Scientist: What surface of the target does the binder cover?

Colleague: A mostly helical face of a Streptomyces anti-sigma factor antagonist, mixing hydrophobic side chains with small and polar ones. The structures and binding changes here all come from computation, not observation.

Scientist: The binder is a nanobody, and both chains are numbered sequentially.

Target: MDASDHDSEGGLSVLGVQFHRPNAYILTVRGVTGPGSSDVLDHAFTRATAVAQPVIVDLGALEFGDATLLGHLLGAYQSHRAVLVGPLSASFSRRLAVTGAASVFTVHATLTQALNGITLPPGADT

Starting binder: QVQLVESGGGLVQAGGSLRLSCAASGSISSYRFTGWYRQAPGKQRELVAAIFKKGNLLYADSVKGRFTLSRDNAKNTVYLQMNSLKPEDTAVYYCNVLDSSFYWGQGTQVTVSS

Predicted complex (target, then binder):
């Protein structure tokens, strides 16, 4: 009996994990986003932003991120000060640059660095 | 396909105010977000302010407290009220929406003289 699960079509996998030391919700986005990704992304980001806590979005395994993903990232930054974990793909880095969003996000090189940033004194602003 | 028309740019002295308008051809309240970006000579385009579908707002740190974004759903228009303008606010300001893709207006020039 084969126990394989649902990575049904895609090039997209989104996993959310509640972390507790420090408290943070970690959303890991792997693969490729596109027109068929909207419901998966909507659900994942709605869950990630349901509780008032820091959100980390790990994009280190993202191969291609579209404008809809960027919209979700901007929303999570606005509501929860979401930070990103890289390395970002060259194409997604370019998307951030050409849309003017590169200056919005802090991008950490590792998940450990992002978690450490939560335990340091925050900036003075919301 | 979304069409966006910006207006309200111009020349103003430092400390002054301008109000930018962006009229959209579609229903402005249905977009994932609508916003303003700016590009100064020799610089990359940067996000200034955005309003999301749910009505929540995002401002760049450099404009917080000075700029106010609002939306008039009946007119399918967003406004950027820019107060306490500084010479470093000089740029072409672009309206932008996100639906299935990013759509951009043609831009309106804002020049702040000292």
């Amino acid at each position: 009996m084969d126990a394989s699960d649902h990575d049904s079509e895609g090039g997209l996998s989104v996993l959310g994990v509640q972390f507790h030391r420090p408290n943070a919700y970690i959303l890991t986005v792997r693969g490729v986003t596109g027109p068929g990704s909207s419901d998966v992304l909507d659900h994942a980001f709605t869950r990630a932003t349901a509780v008032a806590q820091p959100v980390i979005v790990d994009l280190g395994a993202l191969e291609f991120g579209d404008a809809t993903l960027l919209g979700h990232l901007l929303g999570a930054y606005q509501s929860h000060r979401a930070v990103l974990v890289g390395p970002l793909s060259a194409s997604f880095s370019r998307r951030l640059a050409v849309t003017g969003a590169a200056s919005v996000f802090t991008v950490h090189a590792t998940l450990t660095q992002a978690l450490n940033g939560i335990t340091l004194p925050p900036g003075a602003d919301t | 396909q979304v069409q966006l028309v910006e207006s309200g740019g111009g020349l103003v002295q430092a400390g002054g105010s301008l109000r930018l308008s962006c009229a959209a051809s579609g229903s402005i309240s249905s977009y994932r977000f609508t916003g303003w970006y700016r590009q100064a000579p020799g610089k990359q385009r940067e996000l200034v302010a955005a309003i999301f579908k749910k009505g929540n707002l995002l401002y760049a740190d450099s404009v917080k407290g000075r700029f106010t974004l609002s939306r008039d759903n009946a007119k399918n228009t967003v406004y950027l009220q820019m107060n306490s303008l500084k010479p470093e606010d000089t740029a072409v300001y672009y309206c932008n929406v996100l639906d299935s893709s990013f759509y951009w207006g043609q831009g309106t020039q804002v020049t702040v003289s000292s």

The first step swaps arginine 32 to glutamate, phenylalanine 33 to tyrosine and serine 101 to valine. How does it fare?

Colleague: It scores below the start, with no reliable binding pose. In CDR1, Arg32 grazed the target's Asp42 and Phe33 rested on its Leu74, while CDR3's Ser101 had no stable partner. Glutamate might repel Asp42, but the swaps can't be separated.

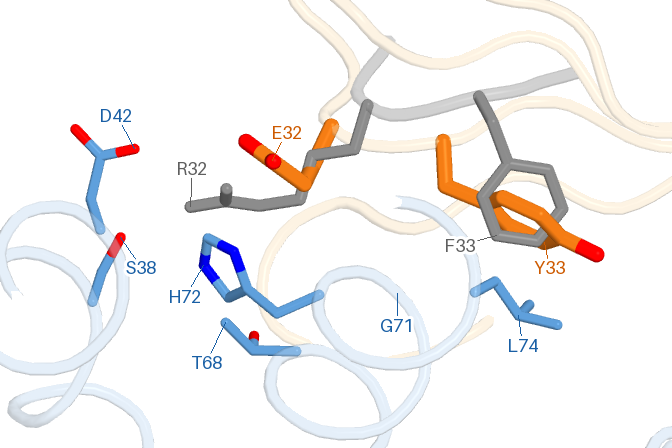
Arginine 32 to glutamate and phenylalanine 33 to tyrosine near the target's Asp42 and Leu74, with old side chains gray, new ones orange and target residues blue. Throughout, dashed lines are the polar contacts of just the one model drawn; the text counts only contacts that most of the models share.

Scientist: What about leucine 57 to isoleucine, serine 101 to lysine and phenylalanine 102 to tyrosine?

Colleague: That falls below the start, and its placement is uncertain. Leu57 in CDR2 hydrogen-bonded to the target's Gln78 through its backbone. Phe102 in CDR3 lay against the target's Ala67, Leu70 and Thr99, where an added hydroxyl may fit poorly.

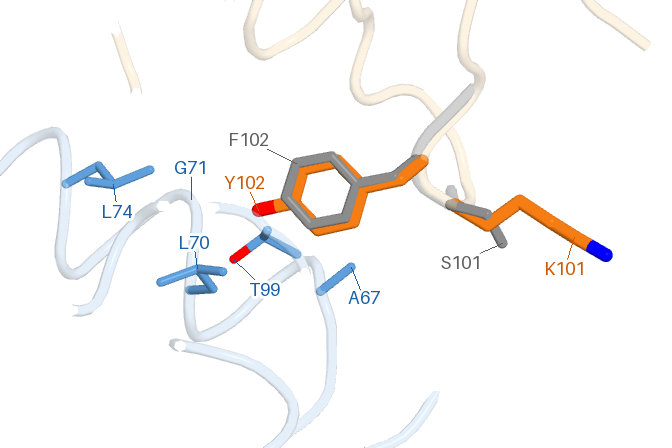
Phenylalanine 102 to tyrosine and serine 101 to lysine, overlaid on the earlier pose near the target's Ala67, Leu70 and Thr99.

Scientist: And phenylalanine 52 to arginine, leucine 57 to isoleucine and phenylalanine 102 to methionine?

Colleague: The score is below the start, without a dependable pose. Phe52 in CDR2 covered the target's Leu74, Gly75 and Gln78. Burying a charge there could be costly, though either other swap might contribute.

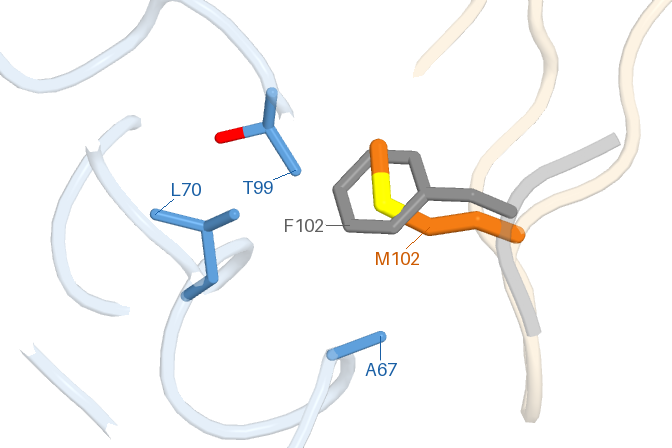
Phenylalanine 102 to methionine beside the target's Ala67, Leu70 and Thr99.

Scientist: Suppose we take arginine 32 to alanine, leucine 57 to glutamate and leucine 58 to tyrosine?

Colleague: It scores below the start and has no settled position. CDR2's Leu58 nestled against the target's Tyr77 and Gln78, and a ring might crowd them, but that is only one possible cause.

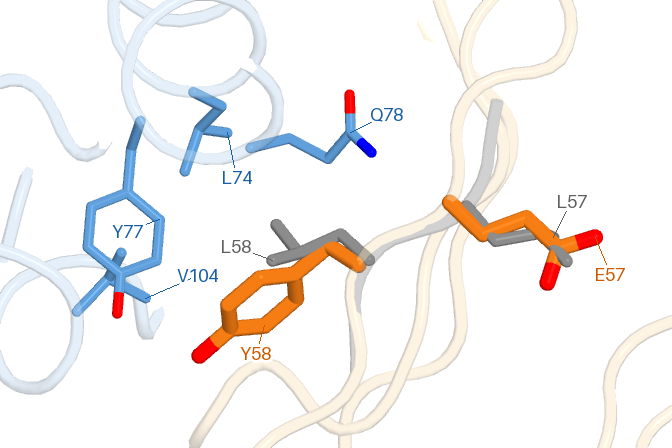
Leucine 57 to glutamate and leucine 58 to tyrosine, overlaid on the earlier pose near the target's Tyr77 and Gln78.

Scientist: How about leucine 98 to asparagine, serine 100 to glycine and phenylalanine 102 to leucine?

Colleague: This CDR3 trio scores above the start and becomes the best design so far. Asn98 keeps leucine's contact with the target's Ala67 and adds a hydrogen bond to its backbone. The new glycine skims the target's Ala67 and Thr68, while Leu102 retains only Ala67 of the ring's partners. This step alone can't assign the credit.

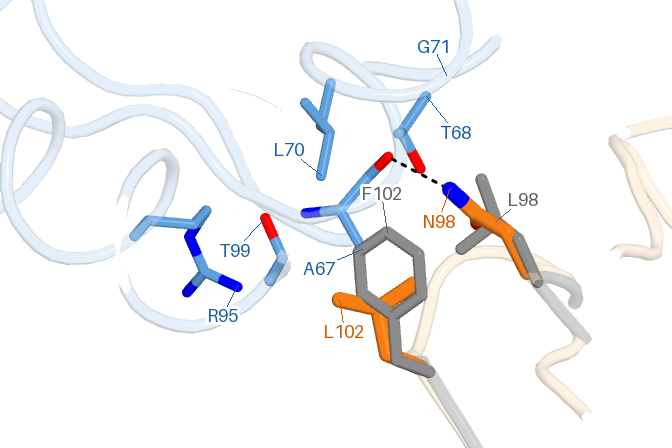
Leucine 98 to asparagine and phenylalanine 102 to leucine near the target's Ala67, Leu70 and Thr99.

Scientist: From there, asparagine 56 to aspartate?

Colleague: It scores far below the best design so far, with no trustworthy pose. CDR2's Asn56 lay against the target's Gln78 and hydrogen-bonded to it. Aspartate has nearly the same shape, so its charge or inability to donate a hydrogen bond may be responsible.

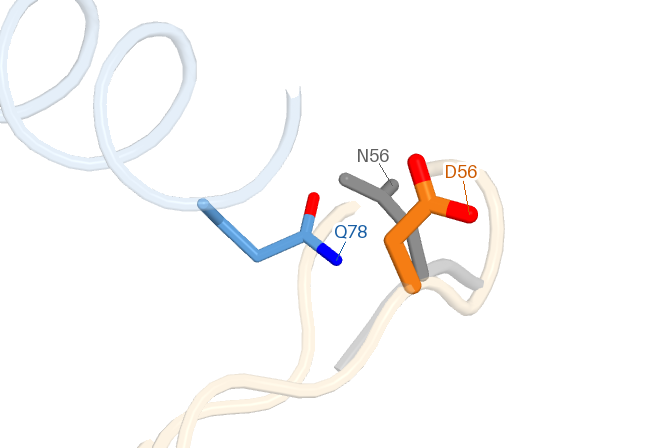
Asparagine 56 to aspartate beside the target's Gln78.

Scientist: What does leucine 102 to tyrosine do?

Colleague: The score drops far below, and the pose becomes unreliable. Leucine touched the target's Ala67. Since phenylalanine could sit here, the hydroxyl's extra reach may be the trouble.

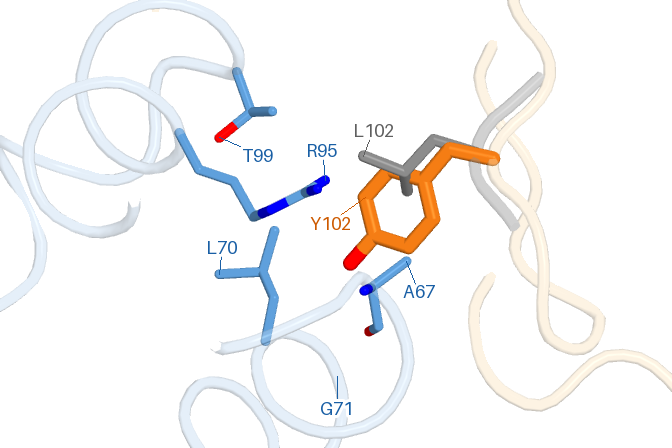
Leucine 102 to tyrosine, overlaid on the earlier pose near the target's Ala67, Arg95 and Thr99.

Scientist: And arginine 32 to tyrosine, leucine 57 to tyrosine and serine 101 to isoleucine?

Colleague: Together they score far below, with no clear placement. In the best design so far, Arg32 forms a salt bridge with the target's Asp42 and hydrogen bonds with its Ser38 and His72. Tyrosine can't supply that charge, though the other swaps also add bulk.

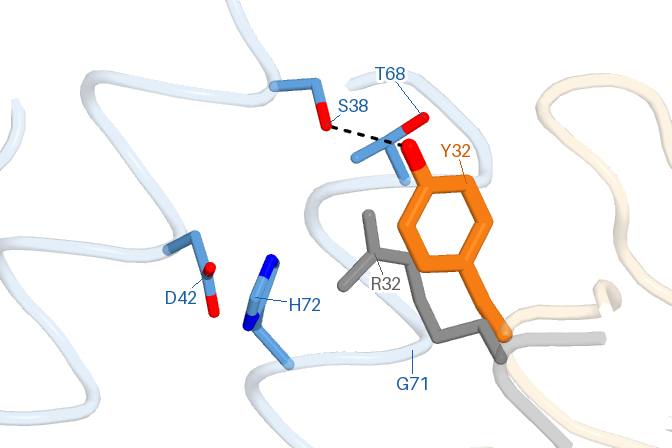
Arginine 32 to tyrosine near the target's Ser38, Asp42 and His72.

Scientist: What of leucine 58 to tyrosine, asparagine 98 to methionine and serine 101 to phenylalanine?

Colleague: That lands far below, and no convincing pose emerges. Methionine can't reproduce Asn98's hydrogen bond to the target's Ala67, and the two rings may crowd the interface. The individual effects are unknown.

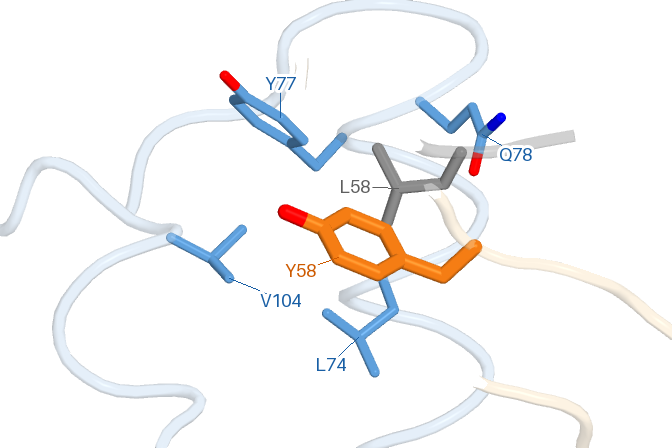
Leucine 58 to tyrosine near the target's Tyr77 and Gln78.

Scientist: What if we return glycine 100 to serine?

Colleague: It scores below the best design so far. Either residue only brushes the target's Ala67 and Thr68, but Arg32 loses its bond to the target's Ser38, and Asn98 its packing on Ala67. Glycine's flexibility may help this version of the loop settle.

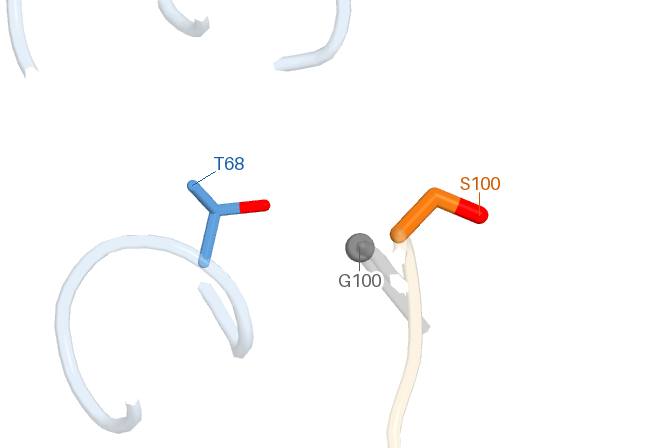
Glycine 100 to serine beside the target's Thr68.

Scientist: Next, phenylalanine 52 to serine, leucine 57 to asparagine and leucine 102 to methionine?

Colleague: The result is far below, with the binder's position in doubt. Serine would leave much of Phe52's patch around the target's Leu74 uncovered, a plausible but unisolated cause.

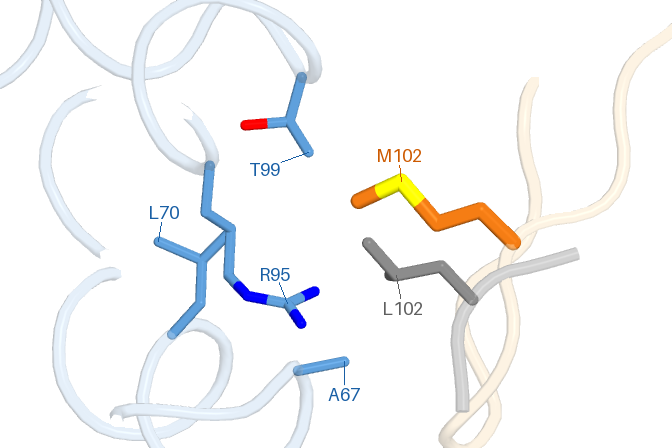
Leucine 102 to methionine near the target's Ala67, Arg95 and Thr99.

Scientist: And asparagine 98 to leucine, glycine 100 to serine and leucine 102 to aspartate?

Colleague: This scores above, making it the best design so far. Leu98 trades the hydrogen bond for packing on the target's Leu70, Ser100 stays peripheral, and Asp102 lightly touches the target's Ala67, Arg95 and Thr99. The binder's Arg45 now meets that threonine, and its Leu47 and Asp99 gain backbone hydrogen bonds with the target's Ser103 and Thr68, although CDR1 loses some contact.

Two swaps are reversions, so only Asp102 differs from the start and accounts for the gain over it. Attraction to Arg95 may help, but no salt bridge is predicted.

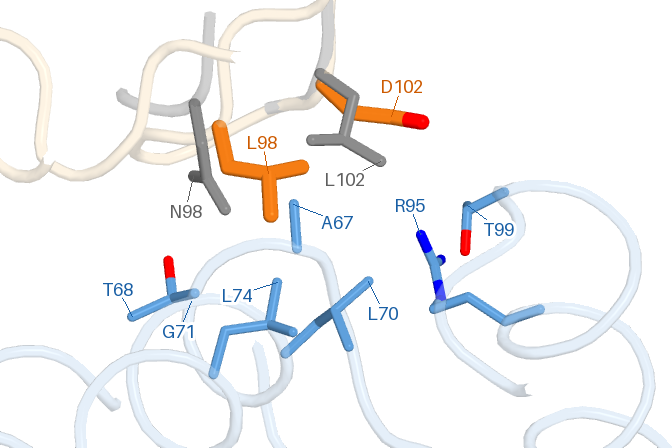
Asparagine 98 to leucine and leucine 102 to aspartate near the target's Ala67, Leu70 and Arg95.

Scientist: On that design, serine 101 to threonine?

Colleague: It scores far below. Both residues merely graze the target's Ala67. The binder's Leu98 gains contact with that alanine, while its Leu47 loses the bond to the target's Ser103. Branching might shift the loop, but the contacts hardly explain so large a drop.

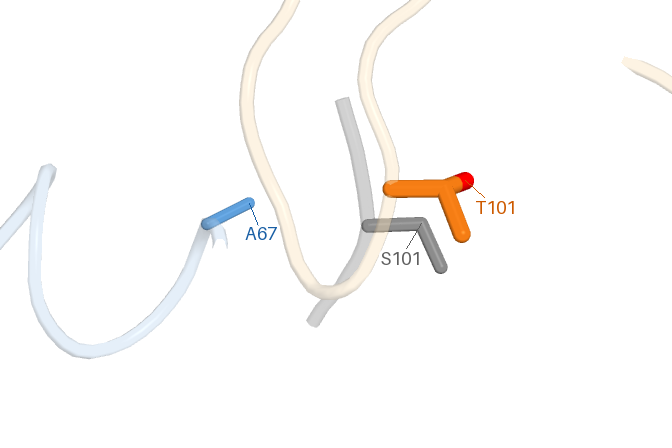
Serine 101 to threonine beside the target's Ala67.

Scientist: What about leucine 98 to asparagine by itself?

Colleague: It scores above and is carried forward. Packing on the target's Leu70 gives way to the hydrogen bond with Ala67's backbone, which may anchor CDR3 more precisely. The gain comes despite Arg32 losing its salt bridge to the target's Asp42.

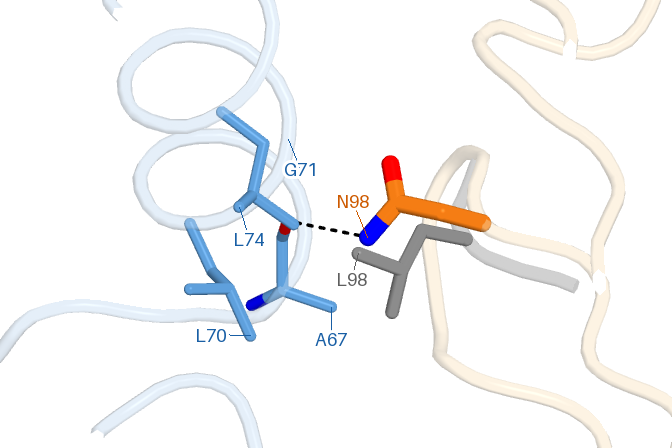
Leucine 98 to asparagine near the target's Ala67 and Leu70.

Scientist: Then phenylalanine 33 to isoleucine?

Colleague: That comes out above, giving a new best design so far. Both side chains rest on the target's Gly71 and Leu74, so the contacts don't explain the gain. Compact isoleucine may simply fit the helix more comfortably.

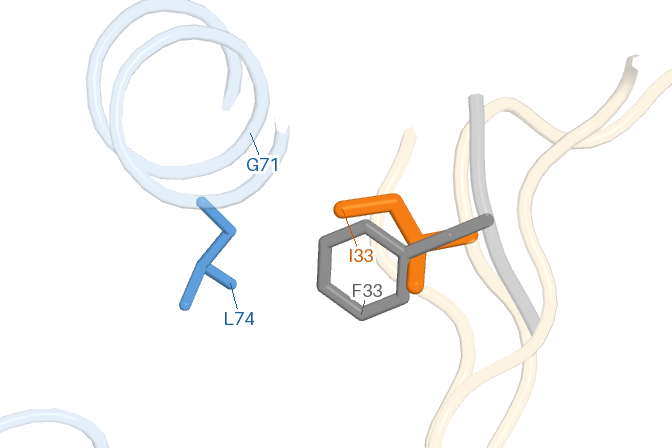
Phenylalanine 33 to isoleucine beside the target's Gly71 and Leu74.

Scientist: How does phenylalanine 52 to asparagine fare?

Colleague: It scores far below, with no credible pose. A small polar amide probably can't replace the ring's broad cover of the target's Leu74, Gly75 and Gln78, which fits the earlier arginine and serine variants.

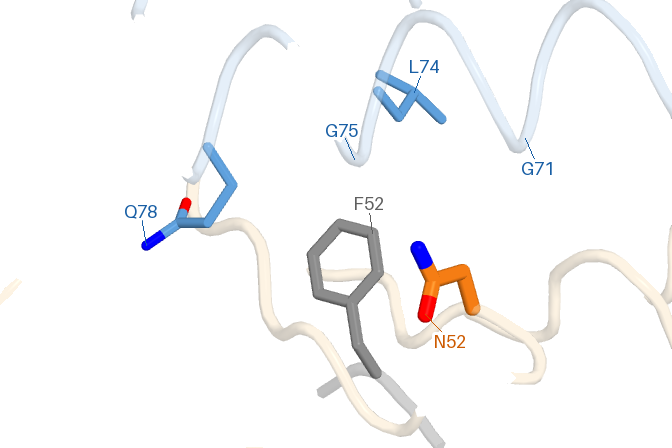
Phenylalanine 52 to asparagine near the target's Leu74, Gly75 and Gln78.

Scientist: And asparagine 56 to threonine?

Colleague: It scores about level, so Asn56 stays. Threonine makes only glancing contact with the target's Gln78 and loses the hydrogen bond. That bond therefore seems dispensable, which points to charge as aspartate's problem.

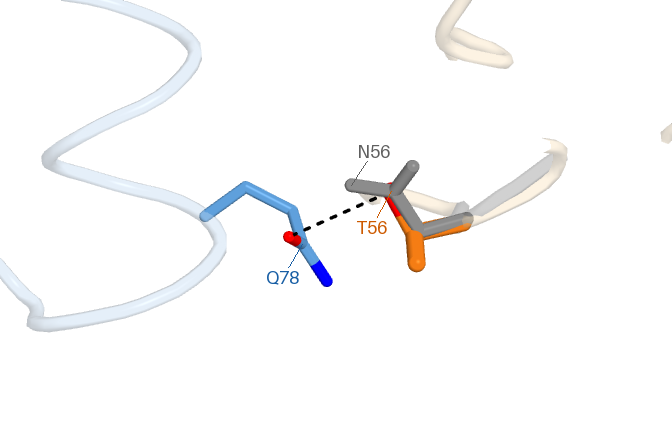
Asparagine 56 to threonine beside the target's Gln78.

Scientist: What happens with isoleucine 33 to methionine?

Colleague: The score is essentially unchanged, and Ile33 remains. Methionine keeps the target's Leu74 but leaves Gly71, suggesting that a flexible hydrophobic chain can manage with Leu74 alone.

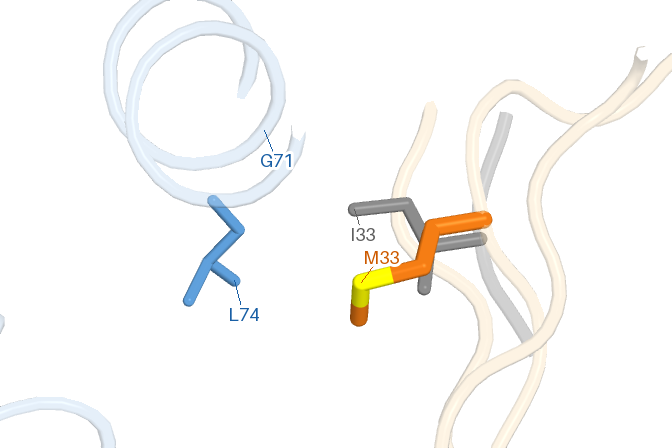
Isoleucine 33 to methionine near the target's Gly71 and Leu74.

Scientist: And isoleucine 33 to leucine, serine 100 to tyrosine and serine 101 to glycine?

Colleague: The combination scores below the best design so far. Leu33 holds only the target's Leu74, but so did methionine at no cost. The binder's Tyr100 and Gly101 make only faint contacts around the target's Ala67, and Arg32 gains packing on the target's His72. These contacts reveal no clear cause.

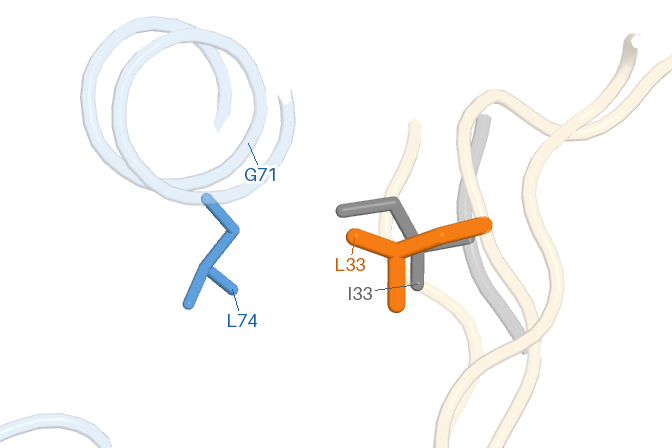
Isoleucine 33 to leucine near the target's Gly71 and Leu74.

Scientist: Which design is best overall?

Colleague: The one carrying phenylalanine 33 to isoleucine, leucine 98 to asparagine and phenylalanine 102 to aspartate. It scores far above the start, with a confidently predicted interface.

Final binder: QVQLVESGGGLVQAGGSLRLSCAASGSISSYRITGWYRQAPGKQRELVAAIFKKGNLLYADSVKGRFTLSRDNAKNTVYLQMNSLKPEDTAVYYCNVNDSSDYWGQGTQVTVSS

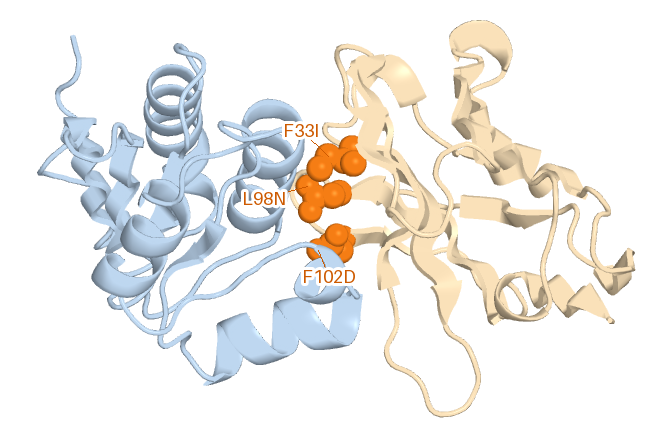
The final complex, with the target pale blue, the binder pale orange and side chains that differ from the start as orange spheres.

Scientist: So what does this target want from a binder?

Colleague: The predictions favor hydrophobic cover for the target's Gly71 to Gln78 stretch, with isoleucine or methionine at binder position 33 and phenylalanine at 52. Leu57 and Leu58 hold the Gln78 end, though neither is swapped alone. In CDR3, they favor Asn98 bonding to the backbone of the target's Ala67, serine at 101 and aspartate at 102. The framework's Tyr37, Arg45, Leu47 and Trp104, never swapped, cover the target from Thr99 to Val104.

Binder position 56 accepts neutral asparagine or threonine. The predictions argue against aspartate there, a small polar residue at 52, threonine at 101 and tyrosine at 102.